The nanobody covered a patch of squamosa promoter-binding protein 15 from Catenulispora made up of a helical face, a loop rich in glycine and proline, and neighbouring strands. Nothing was measured in a lab: the structures were computed, and each effect was judged from how a prediction model rated the interface.

Target sequence: MSHLTDIMVSVGFPDQPTVEALSRWIDEEAPVRGVGGPVEGRWVGNLAETTGPRTQWGGGKAPGCVVFAGTLNHVDIGGLLAHIASVQWRAPEVLQVFVLDEYDTVFQVWMFQDGRLCPMIGPRAEPPARQA

Starting nanobody: QVQLQESGGGLVQPGGSLRLSCAASGSTGIGIFQGWYRQDPGKGRELVALIYHSGYTKYAGSVKGRFTISRDNAKNTVYLEMSSLKPEDTAVYYCNAAFRDSGGIFYAFWGQGTQVTVSS

Residues are numbered sequentially along each chain, without an antibody numbering scheme. In the starting model, the binder's CDR1 rested on the target helix around A82, CDR2 lay along the G36–P38 loop, and CDR3 reached from that helix to the R116–C118 strand. Each candidate was made from the reference, the best design up to that point, and compared with it. All mutations were in the binder.

## Candidate 1: F106E

With F106E in CDR3, predicted affinity fell sharply. The phenylalanine had nestled against target G78, L81, A82 and W110, with its backbone hydrogen-bonded to target L117. The mutant could not be placed with confidence. Burying a carboxylate in such a nonpolar site probably cost too much, since it must shed water without finding a partner.

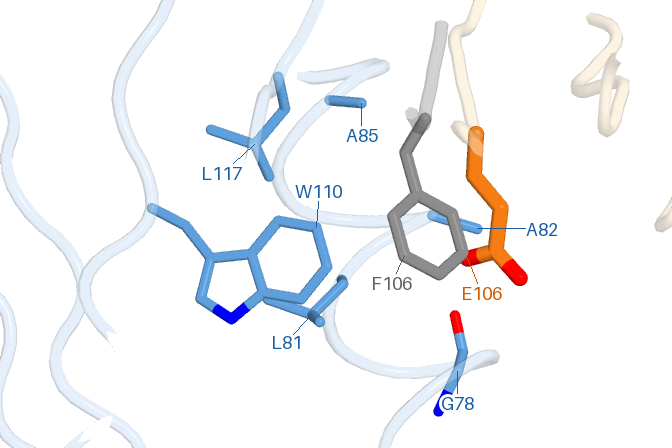
F106E laid onto the earlier pose near target L81, A82 and W110, with the old side chain gray, the new one orange and target residues blue. Each close-up shows one of several predicted models, with close polar atoms joined by dashes; the text counts only contacts that most of the models share.

## Candidate 2: K58S+F106Y

Pairing K58S in CDR2 with F106Y made predicted binding much stronger. Y106 kept the phenylalanine's contacts. K58 had leaned on target E29, whereas S58 hydrogen-bonded to it and packed against target P38. Binder K64 also formed a salt bridge with E29, while binder Y52 and Y56 reached target P31 and V35, respectively.

The shorter serine may have let CDR2 settle closer, but neither mutation was tested alone, so the credit cannot be divided. This became the reference.

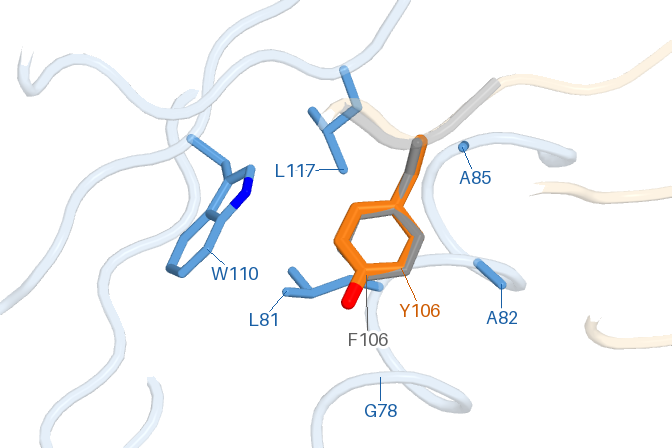
F106Y among target G78, L81, A82, W110 and L117.

## Candidate 3: Y56N

Predicted affinity rose markedly with Y56N in CDR2. The tyrosine had lain against target V35, G37 and P38, while the asparagine only grazed that loop. Binder S54 gained a hydrogen bond to the V35 backbone, and binder F33 lost contact with target S86. Less contact at position 56 was thus no handicap, perhaps because the bulky ring had hindered the fit between the loops. Y56N joined the reference.

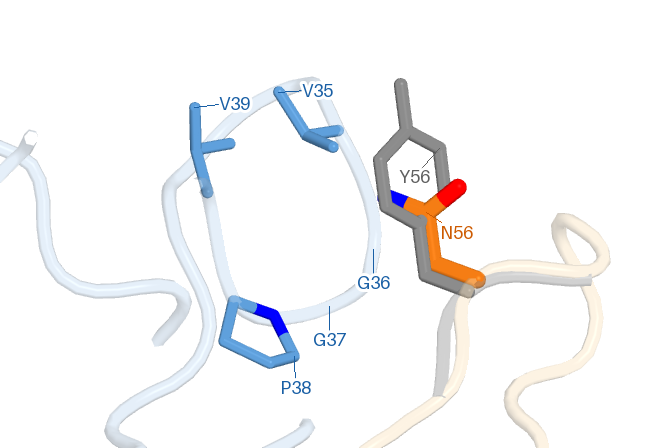
Y56N beside the target loop from V35 to V39.

## Candidate 4: F33L

F33L in CDR1 left predicted binding essentially unchanged. Leucine touched target A82 and H83 just as phenylalanine had, suggesting that this spot accepted nonpolar bulk without needing a ring. Elsewhere, binder N56 replaced S54 in bonding to the target V35 backbone, and binder S58 went from hydrogen-bonding target E29 to merely touching it. The reference kept F33.

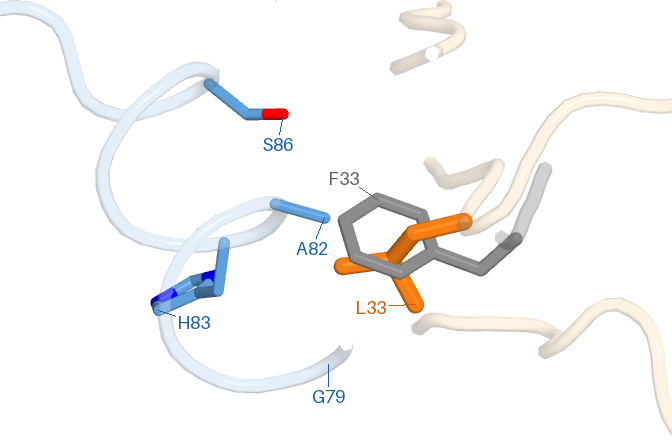
F33L near target G79, A82, H83 and S86.

## Candidate 5: A108N

A108N in CDR3 produced a steep fall in predicted affinity. The alanine had sat against S86 on the target helix, and with asparagine the model found no reliable arrangement of the complex. A methyl group fits where surfaces meet closely, so the larger, polar amide probably lacked room. Alanine stayed.

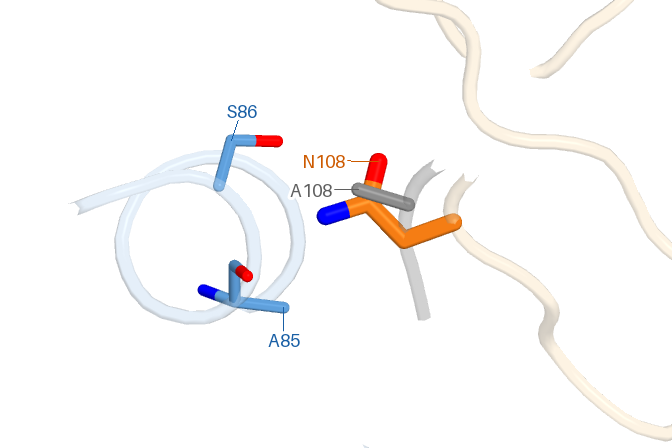
A108N laid onto the earlier pose beside target A85 and S86.

## Candidate 6: Y52S+T57Y

Predicted binding was far weaker after the CDR2 mutations Y52S+T57Y. Y52 had spanned target P31, G36, G37 and P38, but serine reached only G36. Position 57 just brushed P38 before and after. Binder S54 also lost its hydrogen bond to the G36 backbone, although binder N56 gained one to target V35.

Flat rings stack well on prolines and exposed glycine backbone, so losing Y52 plausibly hurt, but T57Y may have contributed too. Neither was kept.

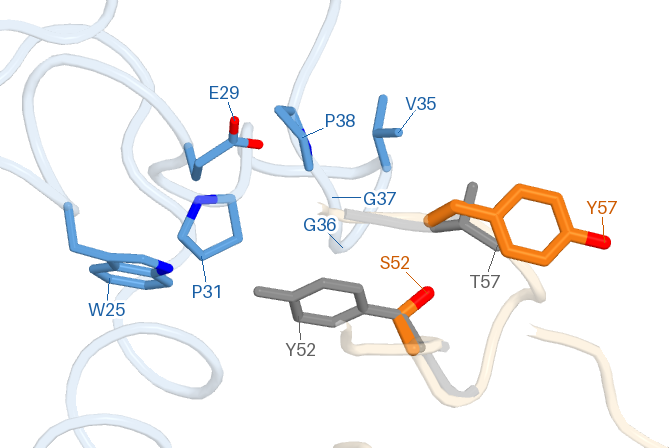
Y52S+T57Y with target W25, E29, P31 and V35–P38.

## Candidate 7: N56I

N56I made no appreciable difference to predicted affinity. Isoleucine packed against target V35, G37 and P38, which asparagine had only skimmed, while binder S54 lost its bond to the V35 backbone. Since a polar and a nonpolar residue did equally well where tyrosine had done worse, size may have mattered more than polarity here. N56 remained.

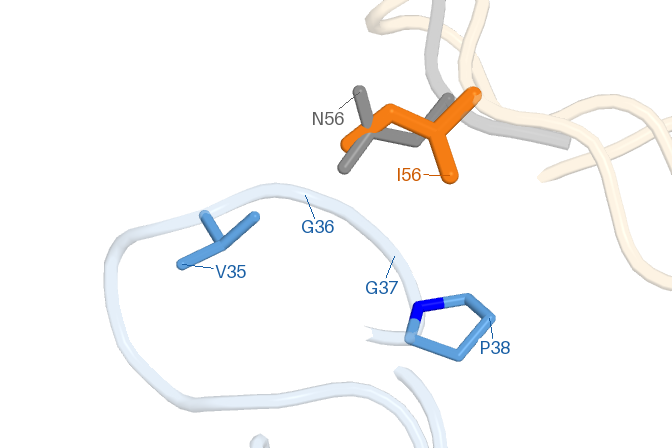
N56I alongside target V35, G36, G37 and P38.

## Candidate 8: S58D+Y106P

The combination S58D+Y106P weakened predicted binding drastically. No dependable pose emerged, so the new contacts were unknown. Aspartate would put a negative charge where serine had bonded to the acidic target E29. Proline would remove the ring from the site around target L81 and could distort the backbone that paired with target L117. Either might have been enough, and both were discarded.

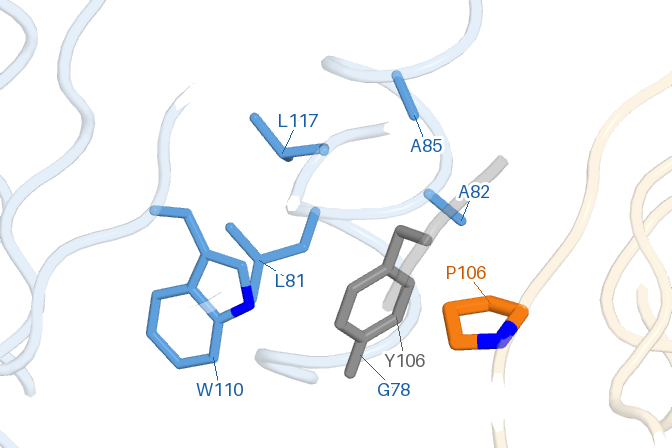
Y106P laid onto the earlier pose near target L81, A82, W110 and L117.

## Candidate 9: Y106L

Y106L lowered predicted affinity by a wide margin. Leucine retained the packing on target L81, A82 and W110 and the backbone bond to L117, but no longer reached G78. New contacts elsewhere, including binder L47 with target H83, did not compensate. Hydrophobicity alone seemed insufficient: the site apparently favored the length and flatness of a six-membered ring. Tyrosine was retained.

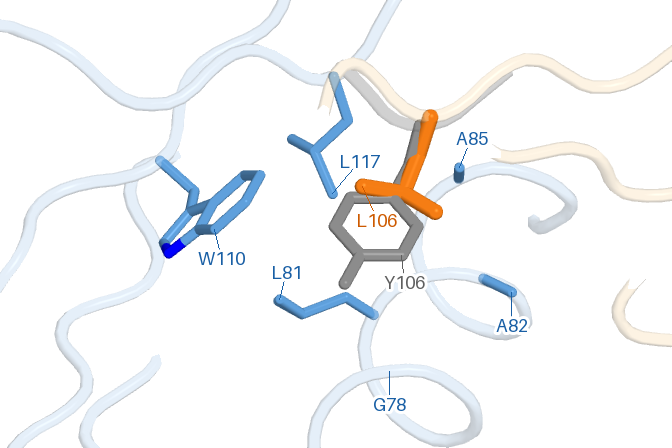
Y106L among target G78, L81, A82, W110 and L117.

## Candidate 10: Y52S+A108K

When Y52S was combined with A108K, predicted binding became much weaker. The complex was too uncertain to read contacts from. Serine removed the ring that had covered target P31 and G36–P38, while lysine put a long, charged chain where alanine had met target S86. Both positions had figured in earlier losses, so neither could be singled out. The reference stood.

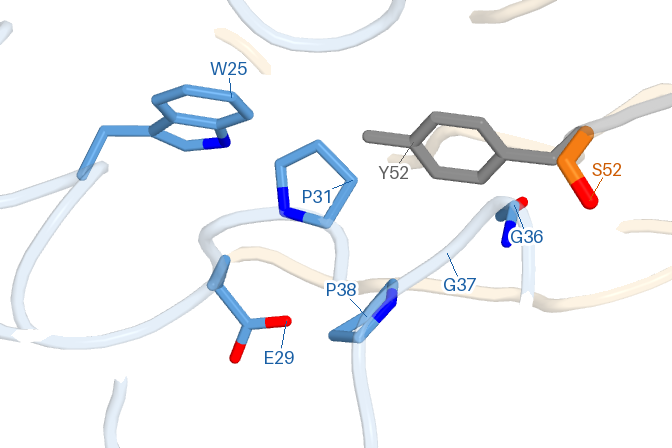
Y52S laid onto the earlier pose near target P31 and G36–P38.

## Candidate 11: A108Q

A large drop in predicted affinity followed A108Q. As with asparagine, replacing the alanine next to target S86 left no trustworthy pose. Glutamine's extra length and flexibility offered no rescue, supporting the idea that space against the helix was tight. A108 was kept.

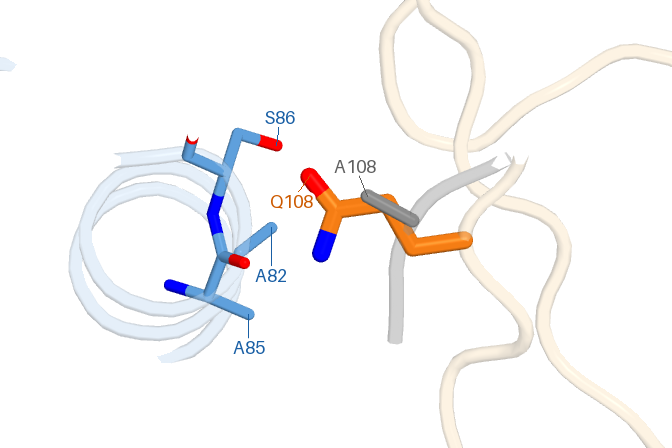
A108Q laid onto the earlier pose by target A82, A85 and S86.

## Candidate 12: G31L

G31L in CDR1 made predicted binding stronger. Neither glycine nor leucine touched the target consistently, so the contacts did not explain the gain. Replacing glycine restricts the backbone and might have steadied the loop carrying binder I32 and F33, though that was only a possibility. This candidate became the reference.

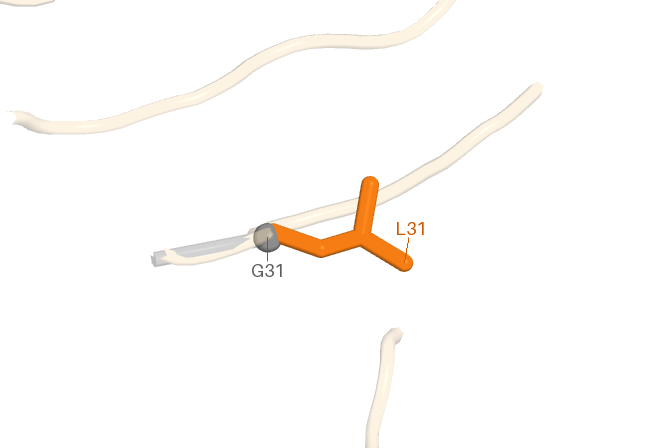
G31L, with no target residue close enough to be drawn.

## Candidate 13: T57W

Predicted affinity fell heavily with T57W in CDR2. Like threonine, tryptophan made only glancing contact with target P38. Farther away, binder K64 lost its salt bridge with target E29 and binder N96 its hydrogen bond to target S86, while binder Y37 gained one to target H83. The large ring may have shifted the binder's seating, which would also fit the loss in the candidate carrying T57Y. Threonine stayed.

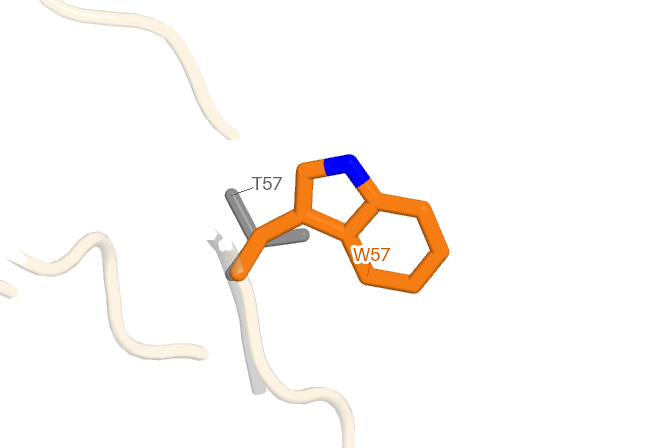
T57W, with no target residue near enough to appear.

## Candidate 14: Y52F+I105Y

Y52F in CDR2 together with I105Y in CDR3 gave weaker predicted binding. F52 preserved the tyrosine's contacts with the target loop. Y105 kept isoleucine's contacts with target R116 and C118 and added P119, but the backbone of neighbouring binder G104 lost its hydrogen bond to target W110. Either a disturbed CDR3 or the missing hydroxyl at position 52 could have been responsible. The pair was dropped.

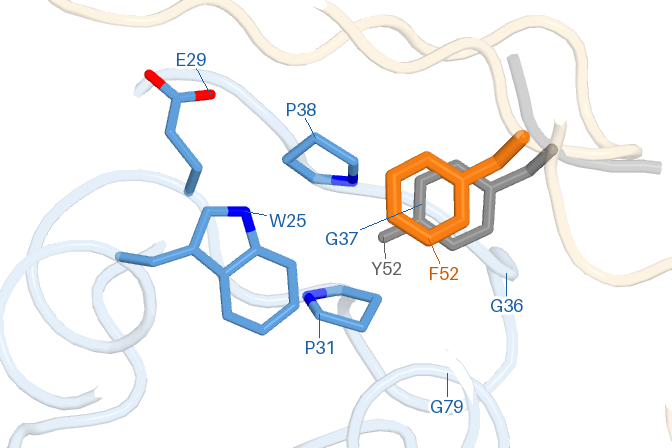
Y52F near target W25, P31 and G36–P38.

## Candidate 15: F33K+Y106W

For F33K+Y106W, predicted affinity was far lower. The model could not settle on a binding pose. Lysine brought a charge to the spot where phenylalanine had covered target A82 and H83, and tryptophan may have been too wide for the site around target L81. Their effects could not be separated, and neither was carried forward.

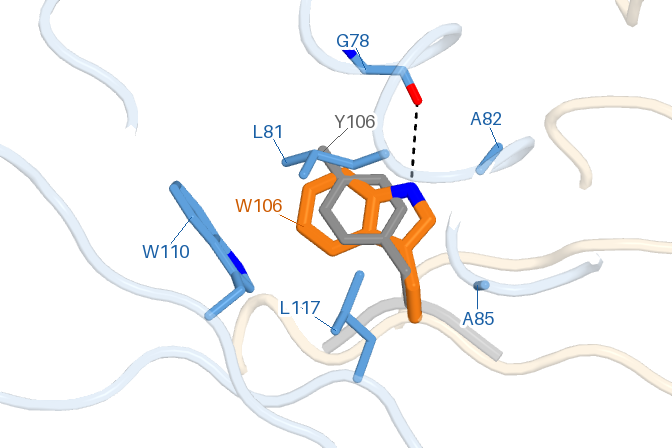
Y106W among target G78, L81, A82, W110 and L117.

## Candidate 16: Y107V

Predicted binding held steady with Y107V in CDR3. Valine packed against target R116 as tyrosine had, and binder S54 added contact with target G36. Aromatic rings often pair well with arginine, but here a small nonpolar side chain seemed sufficient. Without a gain, the reference kept Y107.

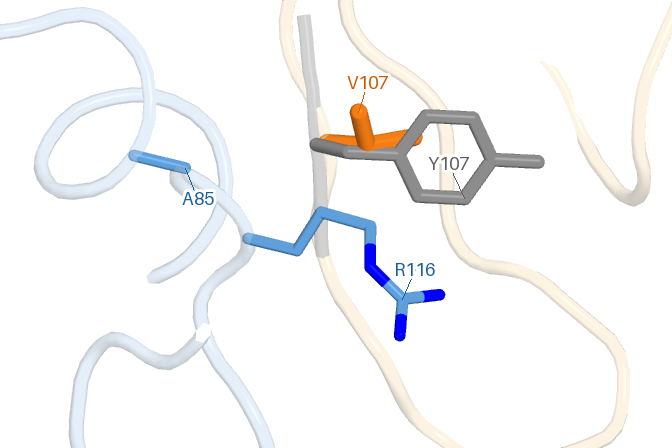
Y107V beside target A85 and R116.

## Candidate 17: Y106L

Y106L, now made in the reference carrying L31, again caused a large fall in predicted affinity. Leucine once more missed target G78 while keeping the tyrosine's other contacts, and this time binder G104 also lost its backbone bond to target W110. The same result in both backgrounds strengthened the case for a ring here, and Y106 remained.

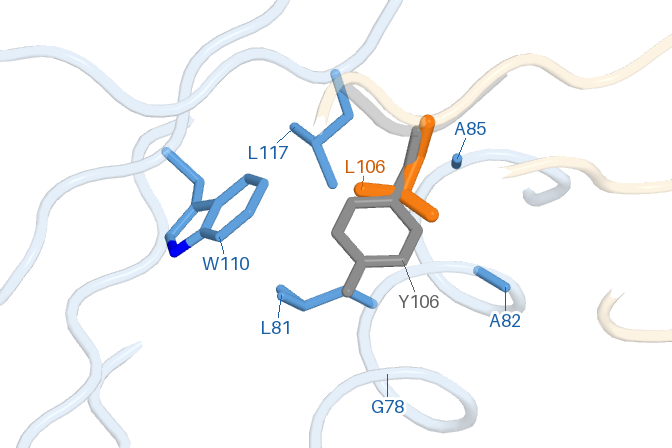
Y106L near target G78, L81, A82, W110 and L117.

## The resulting design

The best design was candidate 12, carrying G31L+Y56N+K58S+F106Y. Its interface was modelled with confidence, and its predicted binding was much stronger than that of the starting nanobody.

Final sequence: QVQLQESGGGLVQPGGSLRLSCAASGSTGILIFQGWYRQDPGKGRELVALIYHSGNTSYAGSVKGRFTISRDNAKNTVYLEMSSLKPEDTAVYYCNAAFRDSGGIYYAFWGQGTQVTVSS

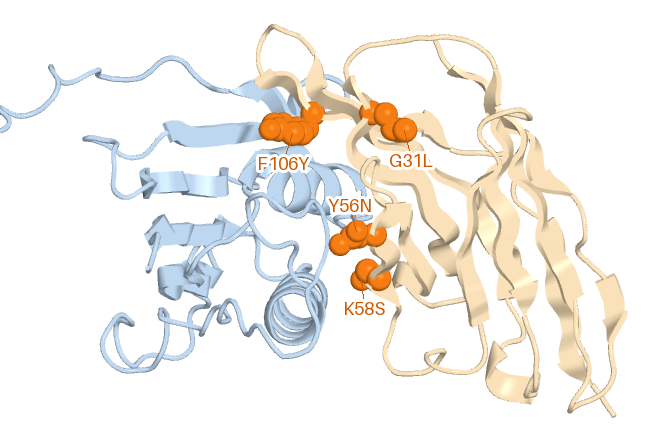
The whole final complex, with the target pale blue, the binder pale orange and side chains that differ from the start as orange spheres.

## What the predictions favored

In CDR3, the predictions favored tyrosine or phenylalanine at binder position 106, filling the site formed by target G78, L81, A82 and W110 while the backbone bonded to L117. They also favored alanine at 108 against target S86. Position 107 accepted valine as well as tyrosine. In CDR1, phenylalanine or leucine served at 33, and leucine was preferred to glycine at 31 for reasons the contacts did not reveal.

In CDR2, the preferred arrangement had a ring at 52 over the target's glycine and proline loop, asparagine or isoleucine at 56, and threonine at 57. Serine at 58 and framework K64 engaged target E29. The evidence for Y52 and S58 came only from paired mutations.

The clearest things to avoid were glutamate or leucine at 106, asparagine or glutamine at 108, tyrosine at 56 and tryptophan at 57. Proline or tryptophan at 106, lysine at 33 or 108, aspartate at 58 and tyrosine at 57 or 105 were suspect but never tested alone. Overall, the predictions favored well-fitted rings at 52 and 106 with modest side chains at 56–58 and 108.